# Editing a minibinder against a MerR family regulator

The target is a MerR family transcriptional regulator from Actinomycetes, possibly a single domain of it.

Target sequence: MTYRALMPGYGTETARAVMRAVHAEDIALALTLVNAGHAALHDQRLSLQAAGEALETVAGQTPDPSAPSRPGPLRIGEVAARIGVRTSALRVWESAGLLRPRRDRGTGYRVYGPSDIRDARMIDLLRQVRYPLPQIWPVLEGLRRTGSSEALRTVIARRQEGLAQRAAAMLEGSCRLHHYLTENRSAEDR

Starting binder: DSEKAREAAELLVDFLDDFDDDDYDKFEFILRMIKSLSPDQREEFKKQFSKHFGNFSPFFKFLQ

The two are predicted to dock like this:
């Protein structure tokens, strides 16, 4: 059944909309919906690739206190402004255990060092590509314990493989849709 | 009472699925609810949460 062949790649809503358009004899709309599905998947792959490259760059930036122009310790408002998030997001990440900034002995305010800022940038990038907080924790722990981006590369590679599998499912669904349209068009011409 | 543990797990899962990172008051409320659970209730919470995020959940290490 063509609808069921479309579901794995395009999803339930798109597959239903495509078949509704086909049954209404609106083939142009059906093809538009198929193209939109492929465009959306491609955009997800490019976004993930770009995020993965940015994450590797951020993860590879080891803070060096002797390096000039390195930022010093920052307070929560300064970090939020630099990264482009709200301070409430930084507090959520701290409460979830993803960030552990020090407290200034004299004031009690949070103090973010270069490693904390790196970690906050990584959390922001992973959230932008829809990684849940529980999946981010092993990435940060691995980087903190060993200096290794191996956990990061693993979570990125797994999602890349998932998107590739979805692309293959789209190809199968498109093939079955084309076959269906060819058979029905021949019947209608008669 | 397992009802409170199930409710806490559902709230946390919904919060994480909605990606409401900037709603600190809601997250803090959920964390206070989790911290008020008895050891038996925490076991039920972990069971319910794991249904959504799998058997391994390092997330629980930093909630303790």
């Amino acid at each position: 059944m063509t609808y069921r062949a479309l579901m794995p790649g395009y999803g339930t809503e798109t597959a239903r909309a495509v078949m509704r358009a086909v049954h209404a004899e609106d083939i142009a709309l059906a093809l538009t919906l198929v193209n939109a599905g492929h465009a959306a998947l491609h955009d997800q792959r490019l976004s993930l690739q770009a995020a993965g490259e940015a994450l590797e760059t951020v993860a590879g930036q080891t803070p060096d206190p002797s390096a000039p122009s390195r930022p010093g310790p920052l307070r929560i408002g300064e970090v939020a402004a630099r990264i482009g998030v709200r301070t409430s997001a930084l507090r959520v990440w701290e409460s979830a255990g993803l960030l552990r900034p020090r407290r200034d002995r004299g004031t009690g305010y949070r103090v973010y060092g270069p490693s904390d800022i790196r970690d906050a940038r990584m959390i922001d990038l992973l959230r932008q590509v829809r990684y849940p907080l529980p999946q981010i924790w092993p990435v940060l722990e691995g980087l903190r314990r060993t200096g290794s981006s191996e956990a990061l590369r693993t979570v990125i590679a797994r999602r890349q493989e998932g998107l590739a599998q979805r692309a293959a499912a789209m190809l199968e669904g498109s093939c079955r849709l084309h076959h269906y349209l060819t058979e029905n068009r021949s019947a209608e011409d008669r | 009472d397992s009802e409170k543990a199930r409710e806490a797990a559902e709230l946390l899962v919904d919060f994480l699925d909605d990606f409401d990172d900037d709603d600190y008051d809601k997250f803090e409320f959920i964390l206070r609810m989790i911290k008020s659970l008895s050891p038996d209730q925490r076991e039920e919470f972990k069971k319910q949460f794991s249904k959504h995020f799998g058997n391994f959940s390092p997330f629980f290490k930093f909630l303790q």

All structures and outcomes here are computed rather than measured, and real binding may differ.

## Trial 1

With F19M+F49W, predicted binding is much weaker. In the starting binder, loop residue F19 lies against target R127, R130, Y131 and P132, while F49 in helix 3 meets target P134. The variant cannot be placed reliably on the target. Either the flexible methionine or the bulkier tryptophan could be responsible.

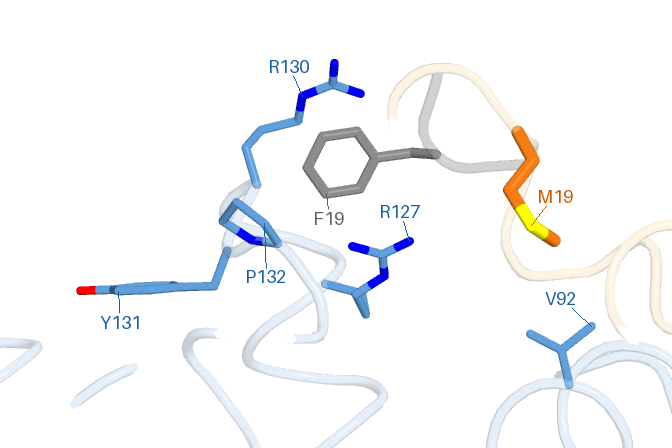
F19M near target R127, R130, Y131 and P132, with the old side chain gray, the new one orange and target residues blue. Throughout, dashed lines are the polar contacts of just the one model drawn; some don't hold up in repeat predictions, and the text doesn't count them.

## Trial 2

F62K is expected to make a stronger binder. In helix 4, F62 contacts target A96, G97 and W137, whereas lysine lies against S95. Binder F59 gains a backbone hydrogen bond with target A96, and P58 reaches G97, although F19 loses P132 and F59 loses P134. Removing the ring may let helix 4 settle closer. This variant becomes the parent sequence.

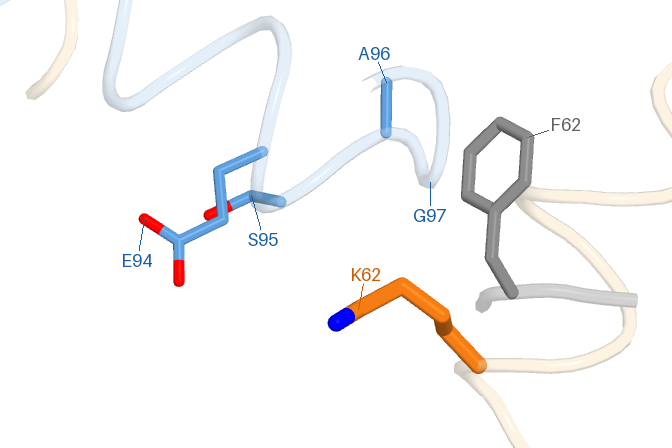
F62K beside target E94, S95, A96 and G97.

## Trial 3

F19L+F59L weakens predicted binding sharply. In the parent sequence, F19 rests against target R127 and R130, and F59 against A96. Leucine keeps both positions hydrophobic but lacks a flat aromatic face. No dependable binding mode emerges, and the two effects cannot be separated.

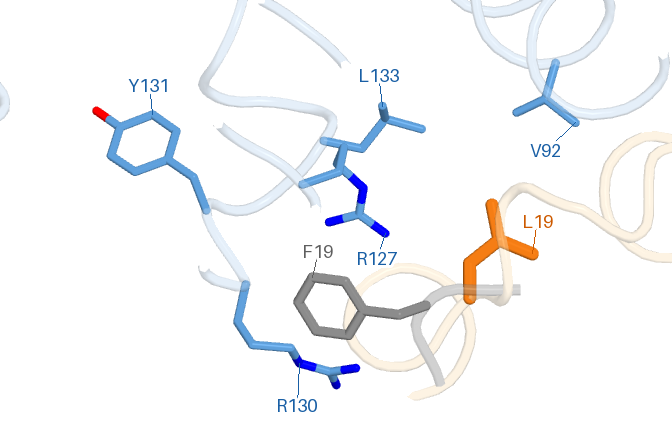
F19L near target V92, R127, R130 and Y131.

## Trial 4

F19L+Y24F is expected to be a far weaker binder. Besides shrinking the side chain beside target R127 and R130, it removes the hydroxyl from binder Y24, which lies in helix 2 against target S88, R91 and V92. The variant's placement is too uncertain to show which change matters.

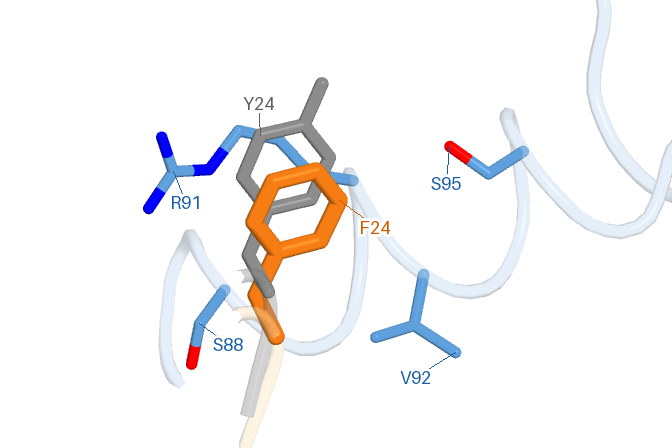
Y24F beside target S88, R91, V92 and S95.

## Trial 5

For F53T+N55M, predicted binding falls steeply. F53 in helix 3 covers target P132 and P134, while loop residue N55 only grazes P134. The variant finds no convincing position. Threonine may be too small and polar to cover the prolines, though N55M could also contribute.

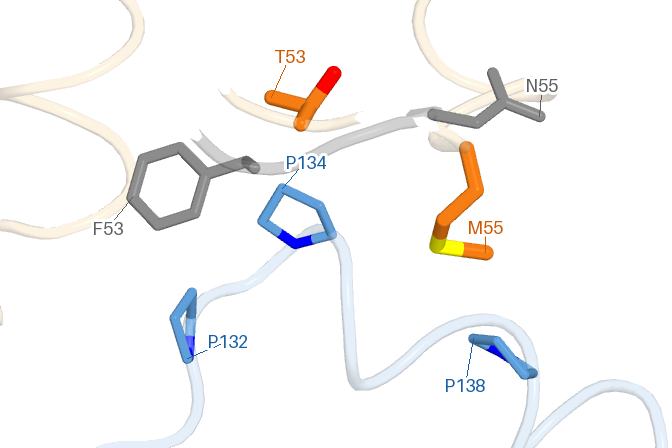
F53T+N55M near target P132, P134 and P138.

## Trial 6

Y24F+K26L also gives much weaker predicted binding. F24 retains the tyrosine's contacts with target S88, R91 and V92, and neither residue at binder position 26 consistently touches the target. Binder F19 trades R130 for V92 and a backbone hydrogen bond to R127, while F15 loses V92 and D21 loses W93. Two poor results with Y24F suggest that the hydroxyl suits this partly polar patch, but neither isolates it.

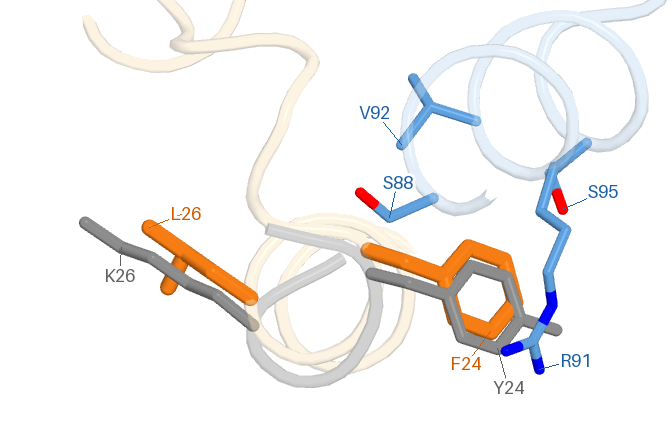
Y24F+K26L, with target S88, R91, V92 and S95.

## Trial 7

With L16F+F19L, predicted binding is stronger. F16 in helix 1 keeps leucine's contacts with target L133 and P134, adds A96, and makes backbone hydrogen bonds with R127 and L133. L19 retains only R130. In the loop, binder D22 takes over a hydrogen bond to target W93 from D21, which also loses its salt bridge to R127.

Since F19L appeared in two much poorer variants, its effect may depend on the accompanying edit, with a ring at position 16 perhaps making up for the one removed. Both edits enter the parent sequence.

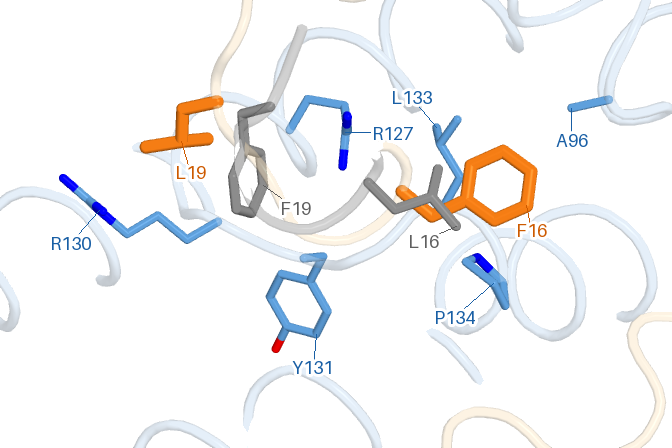
L16F+F19L among target A96, R127, R130, L133 and P134.

## Trial 8

A far weaker binder is expected from F16L+F56L. The pair removes the ring beside target A96, L133 and P134, along with a loop ring that contacts L98, P134 and W137. No reliable complex is predicted, plausibly because two leucines cannot fill this hydrophobic surface.

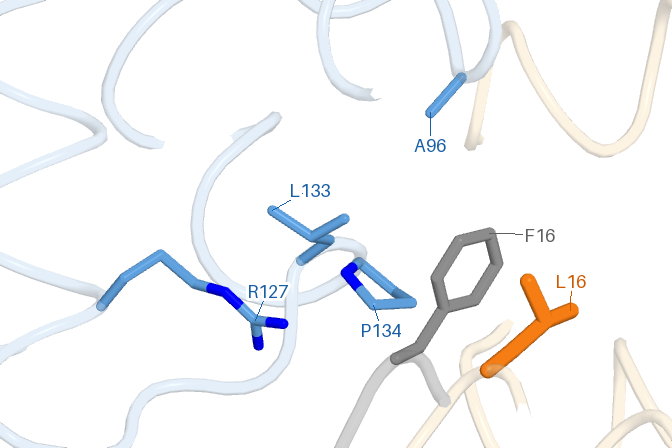
F16L beside target A96, R127, L133 and P134.

## Trial 9

D22S+F59H makes predicted binding much weaker. In the parent sequence, D22 touches target A89 and V92, hydrogen-bonds to W93 and forms a salt bridge with R127. Serine cannot supply that charge, and histidine puts a more polar ring where F59 meets target A96. Either could explain why the variant has no well-defined placement.

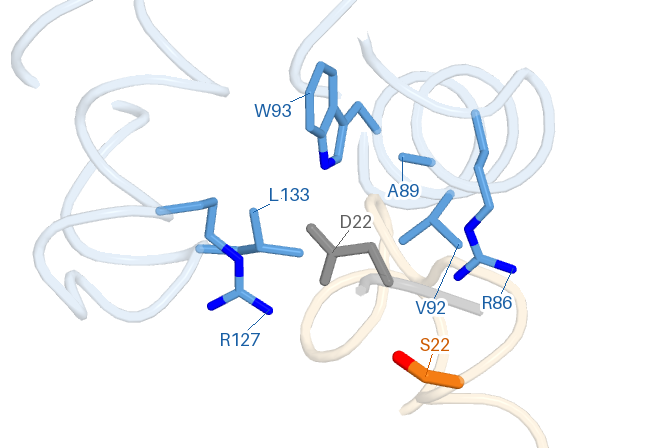
D22S near target A89, V92, W93 and R127.

## Trial 10

F29S+Q41E strengthens predicted binding. These positions, in helices 2 and 3, make no consistent target contact before or after. Elsewhere, binder D21 regains its salt bridge to target R127 and L19 reaches P132, while F16 loses A96 and both backbone hydrogen bonds. The effect appears indirect, and the contacts do not reveal its cause. Both edits are carried into the parent sequence.

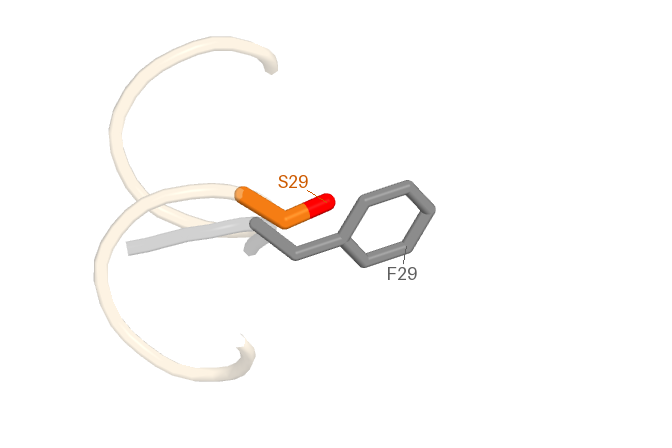
F29S, with no target residue close enough to draw.

## Trial 11

L11E leaves predicted binding essentially unchanged. Neither leucine nor glutamate at this helix 1 position steadily engages the target, which probably explains why a charge is tolerated. The parent sequence keeps L11.

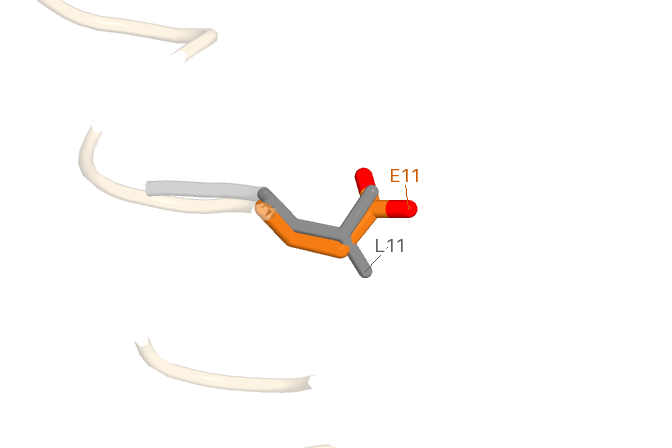
L11E, with no target residue near enough to show.

## Trial 12

L19A+D21E is expected to be a weaker binder. L19 contacts target R130 and P132, whereas alanine only brushes R127 and R130. E21 preserves the salt bridge to R127 and the contact with L133. Reduced packing at position 19 could matter, but so could the longer, more flexible acid.

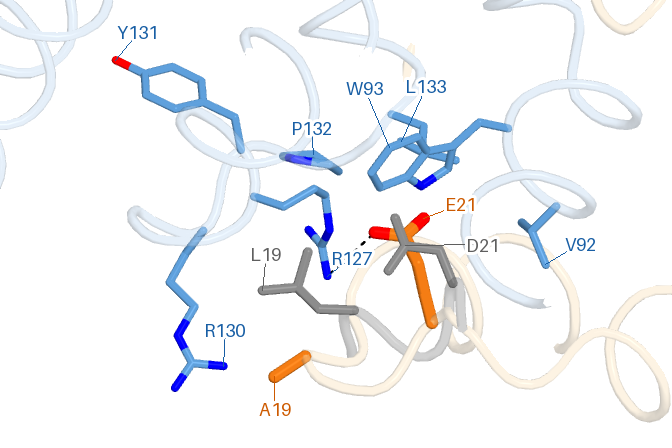
L19A+D21E near target R127, R130, P132 and L133.

## Trial 13

Predicted binding is weaker with F15Y+F16W. Binder F15 rests on target V92, which tyrosine scarcely reaches. W16 keeps L133 and P134 and adds A96, but binder F27 loses A96 and L19 loses P132. The larger ring may displace its neighbours, or the hydroxyl may sit poorly beside valine.

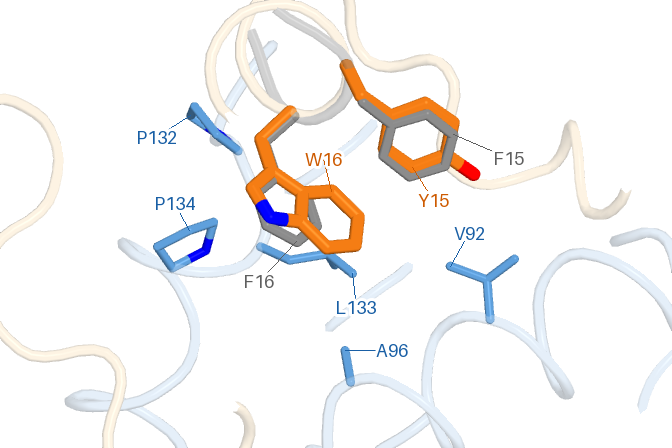
F15Y+F16W beside target V92, A96, L133 and P134.

## Trial 14

With L19G+F53M, predicted binding stays about level. M53 covers target P132 and P134 as phenylalanine did. G19 gives up R130 and P132 and only skims R127, while binder F15 and F16 gain backbone hydrogen bonds to R127. A side chain at position 19 thus appears dispensable here, so lost packing may not fully explain trial 12. The parent sequence is retained.

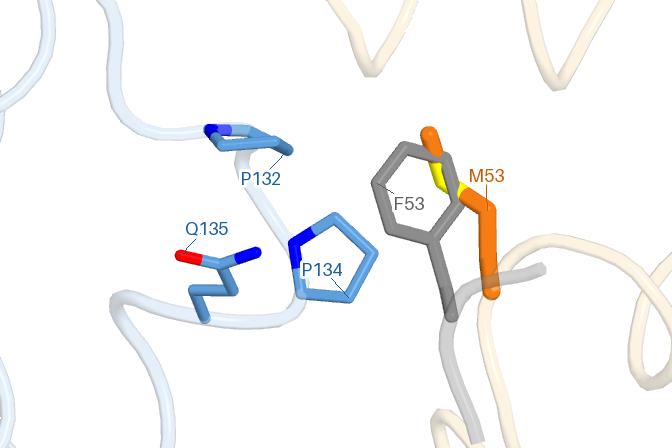
F53M beside target P132, P134 and Q135.

## Trial 15

F59K alone is expected to weaken binding greatly. It replaces the ring against target A96 with a charged chain, and the binder no longer docks convincingly. Together with the poor variants containing leucine or histidine here, this suggests a need for a large, nonpolar ring. F59 stays.

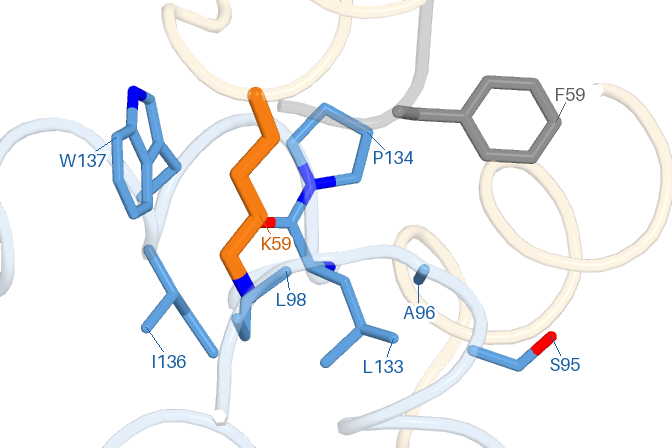
F59K near target S95, A96, L98 and W137.

## The final design

The best design, from trial 10, carries L16F+F19L+F29S+Q41E+F62K. Its interface is confidently modelled, and its predicted binding is much stronger than that of the starting binder.

Final sequence: DSEKAREAAELLVDFFDDLDDDDYDKFESILRMIKSLSPDEREEFKKQFSKHFGNFSPFFKKLQ

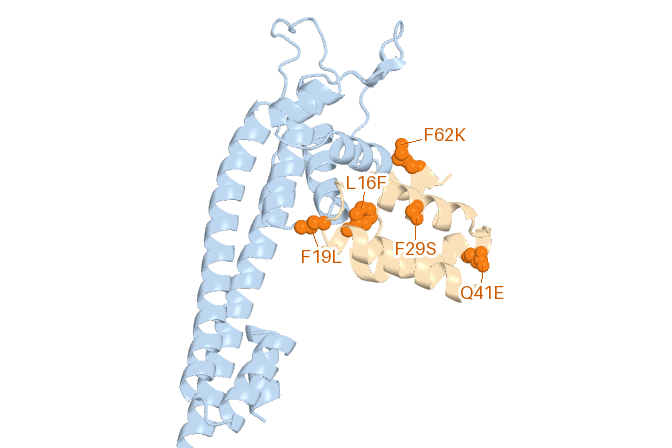
The final complex, with the target pale blue, the binder pale orange and side chains that differ from the start as orange spheres.

## What the target wants

The predictions favor hydrophobic cover for target V92, A96, L98, P132, L133, P134 and W137, supplied by binder F15, F16, F27, F53, F56 and F59. The evidence for phenylalanine is most direct at position 59, and methionine appears acceptable at 53. Toward the polar margins, they favor Y24 against target S88 and R91, K62 beside S95, and aspartates at 21 and 22, with D21 pairing with R127. Leucine suits position 19 alongside F16, though it seems replaceable. S29 and E41 help as a pair from outside the interface.

The clearest thing to avoid is lysine at position 59. Paired edits also argue, less firmly, against removing the Y24 hydroxyl or the D22 charge, placing threonine at 53, shrinking F16 and F56 together, or enlarging F15 and F16 together.